Researcher: The target is a GGDEF domain-containing protein from a Gammaproteobacteria bacterium: MIRPAVARNRIGPLLDQLIIQLNGEGSATQAAWFRRIRRSLDSAHDDFEVLIPIQALSTTQAVGFCFSEDADVLINRILEKAAELAAEFEFDQSSERLKH

The starting nanobody, numbered sequentially along its chain, is: DVQLVESGGGLVQAGGSLRLSCAASGFTGNTPSMYWGRQAPGKGREWVSGIQVEEGLIAYASSVKGRFTISRDNAKNTLYLQMNNLKPEDTALYYCVKRTDDDDDDDDDDDYIMYWGQGTQVTVSS

Computed backbone of the complex, before any changes:
């Protein structure tokens, strides 16, 4: 189970750093994408709602943005934490598969 | 008078397609998120796909990404799930969930209601 506060605490500060980095590089479109994710993370009220921004992060590579090396460091940390959070939710679901 | 009604389920062969609908009626006010979940026999509930309306974010579980497409018809207040290249492991009861805030309530984010549909069965034969 992913509590929204846990997700916000693990990923929120990194997203804030990334947005600052991207704005400093003039990558306004990329910064706007992560700002939308940040706002969605803040507004989530339950574990299923918090999965929307967490799983949206996994599409970062598919969106077609190019990132600087400095931004890539932050992005890779964020994606790693998002994958850990998603796996915690998936693990809880699979633990019930052997009932009846 | 608030209802979520799923439809479009059925029996389909592996590799086939289905389109699920979730018709919402009786709702007023803001709808910040809607999503599809599923539950197979003997398993816990699995999040499938969601849409955050205010920010326009759409997301999918890794198990369905590239095969399923979520969409919403604002005029009909209906959520859709287009399911392509179906596999036997997609067999489950599919249900939609809608979060809503009442316009008369303070939007302090502590007050919301989650509505659950009854579900529509999808069975994929091998």
């Amino acid at each position: 189970m992913i509590r929204p506060a846990v997700a916000r605490n693990r990923i929120g500060p990194l997203l804030d750093q990334l947005i600052i980095q991207l704005n400093g590089e003039g990558s306004a479109t990329q910064a706007a994408w992560f700002r939308r994710i940040r706002r969605s993370l803040d507004s989530a009220h339950d574990d299923f709602e918090v999965l929307i921004p967490i799983q949206a992060l996994s599409t970062t590579q598919a969106v077609g943005f190019c990132f600087s090396e400095d931004a890539d460091v932050l992005i890779n940390r964020i994606l790693e934490k998002a994958a850990e959070l998603a796996a915690e939710f998936e693990f809880d679901q699979s633990s019930e598969r052997l009932k009846h | 008078d608030v209802q979520l009604v799923e439809s479009g389920g059925g029996l389909v062969q592996a590799g086939g397609s289905l389109r699920l609908s979730c018709a919402a009626s009786g709702f007023t006010g803001n709808t910040p998120s809607m999503y599809w979940g599923r539950q197979a026999p003997g398993k816990g509930r699995e999040w499938v796909s969601g849409i955050q309306v205010e920010e326009g974010l759409i997301a999918y579980a890794s198990s369905v990404k590239g095969r399923f497409t979520i969409s919403r018809d604002n005029a009909k207040n209906t959520l859709y799930l287009q399911m392509n290249n179906l596999k036997p492991e997609d067999t489950a009861l599919y249900y939609c969930v809608k979060r809503t805030d009442d316009d008369d309530d303070d939007d302090d984010d502590d007050d919301y209601i989650m509505y659950w549909g009854q579900g529509t069965q999808v069975t994929v034969s091998s």

Modeller: All structures and binding effects here are computed estimates, untested by experiment.

Researcher: What do E55S and I58L do in the nanobody's CDR2?

Modeller: The design scores below the start, with no reliable pose. The original Glu55 lies against target Arg36 and forms a salt bridge with Arg39, while Ile58 only grazes the target. Serine may be too short for those arginines, though either mutation could be responsible.

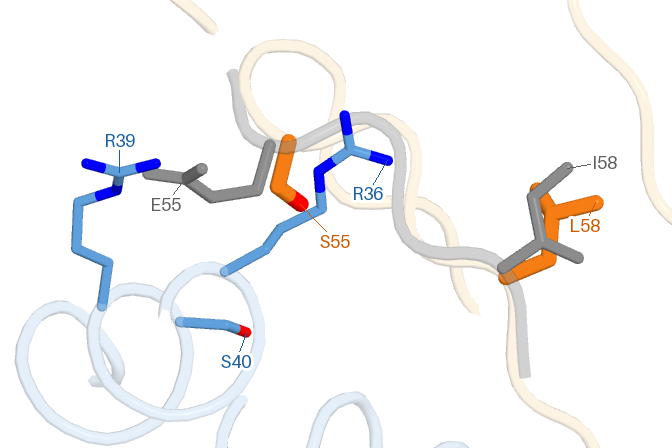
E55S and I58L near target Arg36, Arg39 and Ser40, with old side chains gray, new ones orange and target residues blue. Here and below, any dashes link polar atoms that lie close in one sampled model; the text goes by what most predictions agree on, which may be fewer bonds.

Researcher: And Y35F, in CDR1?

Modeller: It scores about level, so the start remains the working design. Tyrosine rests on target Phe48; phenylalanine, in a shifted pose, also reaches Glu49 and Ile52. Contacts elsewhere come and go, and the hydroxyl appears dispensable.

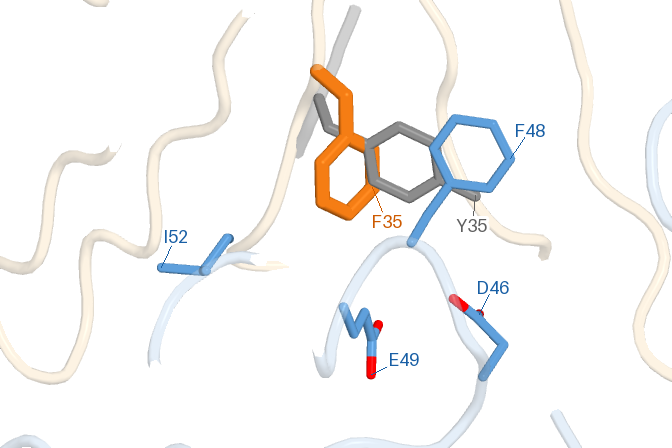
Y35F with target Asp46, Phe48, Glu49 and Ile52.

Researcher: What about G50R and L57Y in CDR2, with R99K and D110Y in CDR3?

Modeller: Computed binding goes down sharply, and no pose is dependable. Nanobody Arg99 had hydrogen-bonded to target His45 and the Ser43 backbone and paired with Glu49. Lysine might not reproduce that network, but the other mutations obscure the cause.

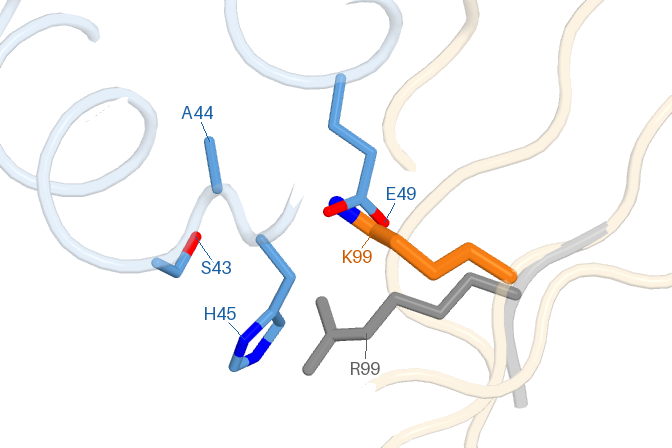
R99K laid onto the earlier pose, with target Ser43, His45 and Glu49.

Researcher: How does Y35K fare alongside I51V, Q52D and I58V?

Modeller: This is a better predicted binder and becomes the working design. The pose shifts, and Lys35 keeps tyrosine's contact with target Phe48 while adding a salt bridge to Asp46. Asp52 hydrogen-bonds to target Ser40, which glutamine merely lay against. Both valines remain peripheral. The new polar pairings plausibly help, but no mutation is isolated.

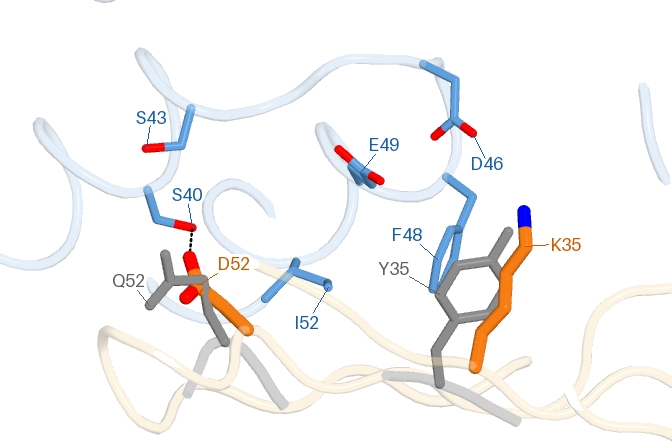
Q52D and Y35K with target Ser40, Asp46, Phe48 and Glu49.

Researcher: What does L57Y do alone?

Modeller: It is superior by the score and is carried forward. Leucine touched target Trp33, Ile37 and Ala56. Tyrosine gives up Trp33 but adds Arg36 and Ser40, so its broad ring may cover this partly polar surface better. The pose also moves, letting nanobody Lys35 pair with target Glu49.

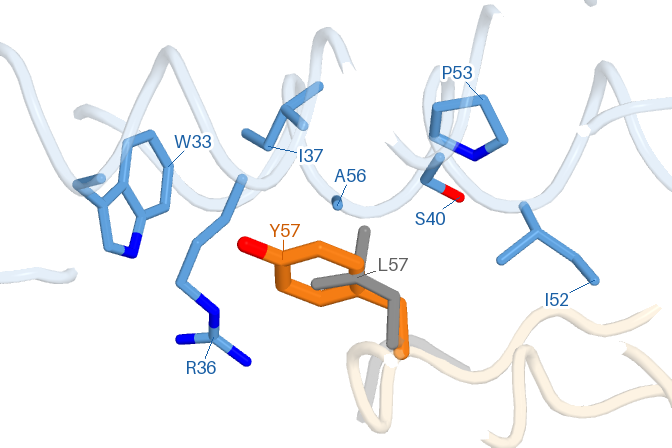
L57Y with target Trp33, Arg36, Ile37, Ser40 and Ala56.

Researcher: And G50R by itself?

Modeller: It scores far below the working design, without a trustworthy pose. Gly50 just brushes target Phe48 and Ile52. There is probably no room for a long, charged side chain against those hydrophobic residues.

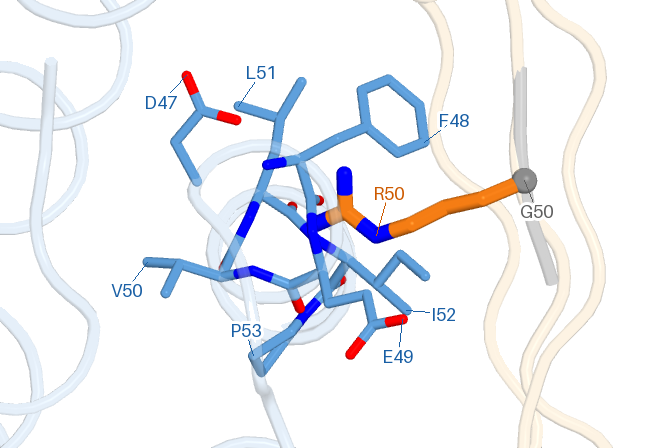
G50R laid onto the earlier pose, with target Phe48, Glu49 and Ile52.

Researcher: What happens with D52M?

Modeller: Computed binding is essentially unchanged, and Asp52 stays. Methionine trades the hydrogen bond to target Ser40 for packing against Ser43, Glu49 and Ile52, while nanobody Glu55 loses its salt bridges. The gains and losses may cancel.

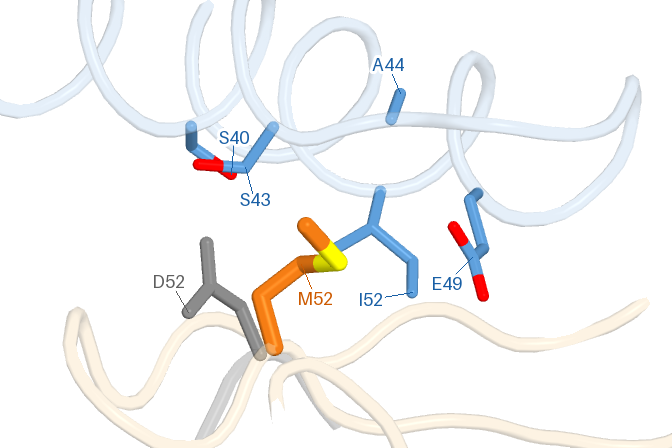
D52M with target Ser40, Ser43, Glu49 and Ile52.

Researcher: What about combining G50V, E55Y, Y57I and R99H?

Modeller: That design is far inferior by the score and has no credible pose. It adds bulk at nanobody position 50, removes the charges pairing with target Arg36, Arg39 and Glu49, and replaces the ring over Ile37. Any of these could contribute.

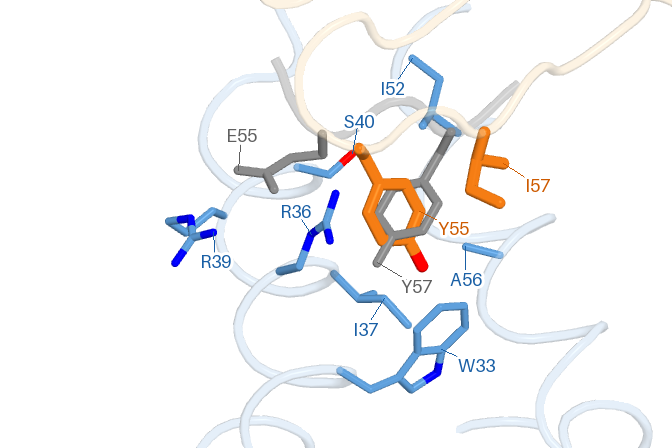
Y57I and E55Y with target Arg36, Ile37, Arg39 and Ser40.

Researcher: Does A59G, in CDR2, make a difference?

Modeller: It gives a much poorer predicted binder. Ala59 nestles among target Phe48, Leu51, Ile52 and Gln55, whereas glycine only skims the last two. Losing the methyl group probably leaves a gap and may loosen the backbone.

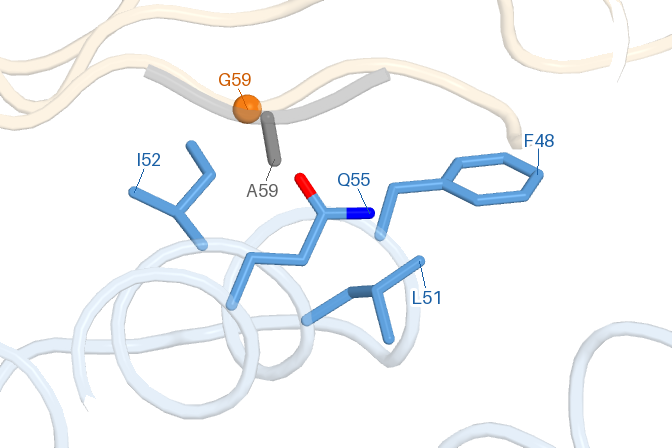
A59G with target Phe48, Leu51, Ile52 and Gln55.

Researcher: And S33E in CDR1 with D109N in CDR3?

Modeller: Computed binding goes down steeply, leaving the pose uncertain. Ser33 had hydrogen-bonded to target Glu49, while Asp109 had no consistent contact. Repulsion between glutamates is the likelier explanation, though it is not isolated.

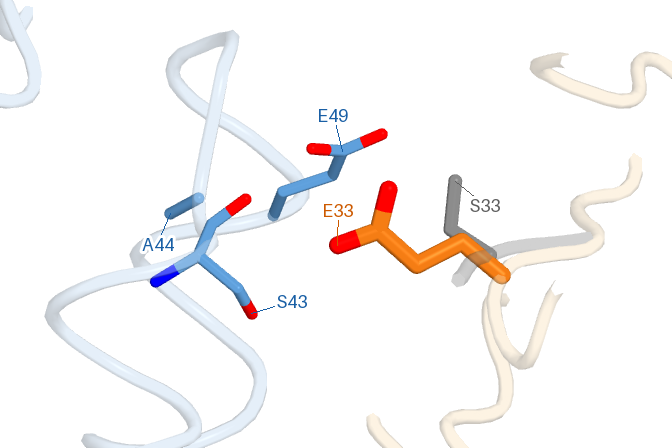
S33E laid onto the earlier pose, with target Ser43, Ala44 and Glu49.

Researcher: How about P32K in CDR1 with E55Q?

Modeller: The pair scores above the working design and replaces it. Gln55 gives up the salt bridges to target Arg36 and Arg39, but keeps the backbone hydrogen bond to Arg36 and packs along both arginines and Ser40. Neither proline nor lysine at 32 makes steady contact. The contacts do not clearly explain the gain.

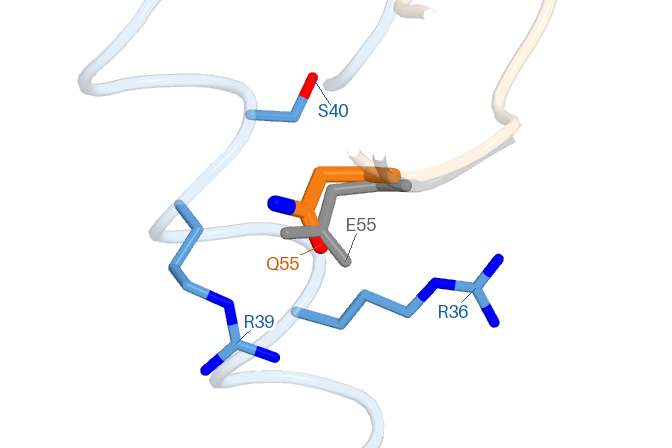
E55Q with target Arg36, Arg39 and Ser40.

Researcher: What comes of S33N, G50Y, E54A and Y112V?

Modeller: The design is a far poorer predicted binder, with no convincing pose. Nanobody Glu54 and Tyr112 had only marginal contacts. Crowding target Phe48 and Ile52 with tyrosine, or disturbing Ser33's hydrogen bond to Glu49, seems more likely to matter.

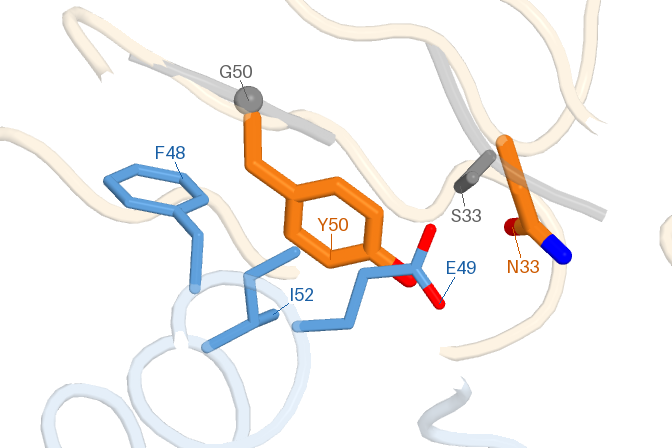
G50Y and S33N laid onto the earlier pose, with target Phe48, Glu49 and Ile52.

Researcher: And D52N with Q55E?

Modeller: It is inferior by the score. Asn52 still hydrogen-bonds to target Ser40 and touches Ile52. Glu55 matches glutamine's contacts without regaining a salt bridge. The charge has moved, but these unchanged contacts leave the decline unexplained.

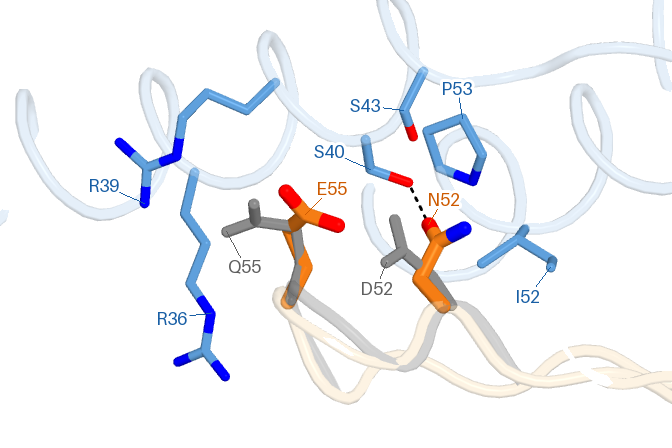
Q55E and D52N with target Arg36, Arg39, Ser40 and Ile52.

Researcher: What about D52T with M114F, in CDR3?

Modeller: This scores far below the working design, and no pose is reliable. Asp52 had bonded to target Ser40, while Met114 only grazed Asp46. Since methionine at 52 was tolerated earlier, losing that bond seems insufficient as an explanation. Threonine's branching or phenylalanine's bulk may interfere.

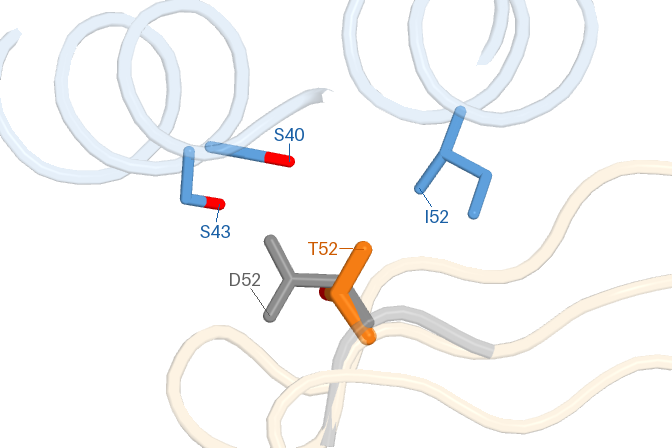
D52T laid onto the earlier pose, with target Ser40, Ser43 and Ile52.

Researcher: How do S33T and R99P turn out?

Modeller: Computed binding goes down a long way. Thr33 preserves the hydrogen bond to target Glu49, but Pro99 loses arginine's hold on Ser43, His45 and Glu49. That loss, perhaps with a distorted CDR3, is the probable cause, despite a new bond from nanobody Tyr112 to Glu49.

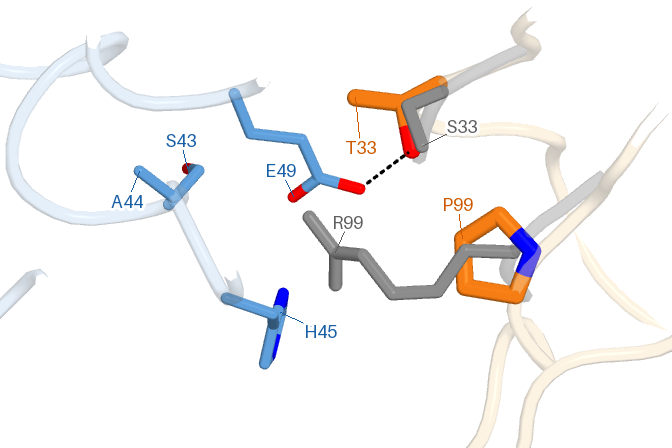
R99P and S33T with target Ser43, His45 and Glu49.

Researcher: And K35H?

Modeller: It is a poorer predicted binder. Histidine still lies against target Phe48 and Glu49, but lysine's salt bridges to Asp46 and Glu49 disappear. Histidine is shorter and mostly neutral, which suggests that this acidic patch prefers a long, positive side chain.

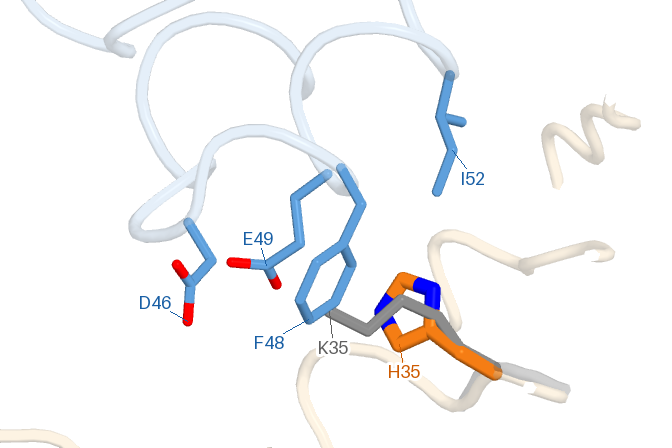
K35H with target Asp46, Phe48 and Glu49.

Researcher: Which design is best overall?

Modeller: The one carrying P32K, Y35K, I51V, Q52D, E55Q, L57Y and I58V scores far above the start, with a confidently predicted interface. Its sequence is: DVQLVESGGGLVQAGGSLRLSCAASGFTGNTKSMKWGRQAPGKGREWVSGVDVEQGYVAYASSVKGRFTISRDNAKNTLYLQMNNLKPEDTALYYCVKRTDDDDDDDDDDDYIMYWGQGTQVTVSS

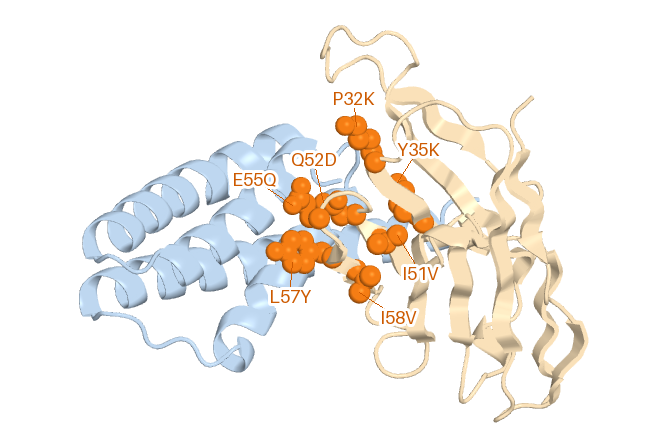
The final complex, with the target pale blue, the nanobody pale orange and side chains that differ from the start as orange spheres.

Researcher: What does this target want from a binder?

Modeller: The predictions favor positive charge and hydrogen-bond donors around target Asp46 and Glu49, supplied by nanobody Lys35, Arg99 and Ser33. At target Phe48 and Ile52 they favor a close hydrophobic fit, with framework Trp47 against Phe48, Ala59's methyl group in place and glycine at 50.

Along the target helix from Arg36 to Ser40, they favor Tyr57's ring and, less certainly, neutral Gln55. Nanobody position 52 accepts either aspartate's hydrogen bond or methionine's packing. Framework contacts with target Glu90, Gln93, Arg97 and His100 complete the modelled interface, though no mutation probes them.

The clearest things to avoid are arginine at nanobody position 50, glycine at 59 and histidine in place of Lys35. Other bulk at 50, an acid at 33 and replacing Arg99 also look unfavorable, but that evidence comes only from combined mutations.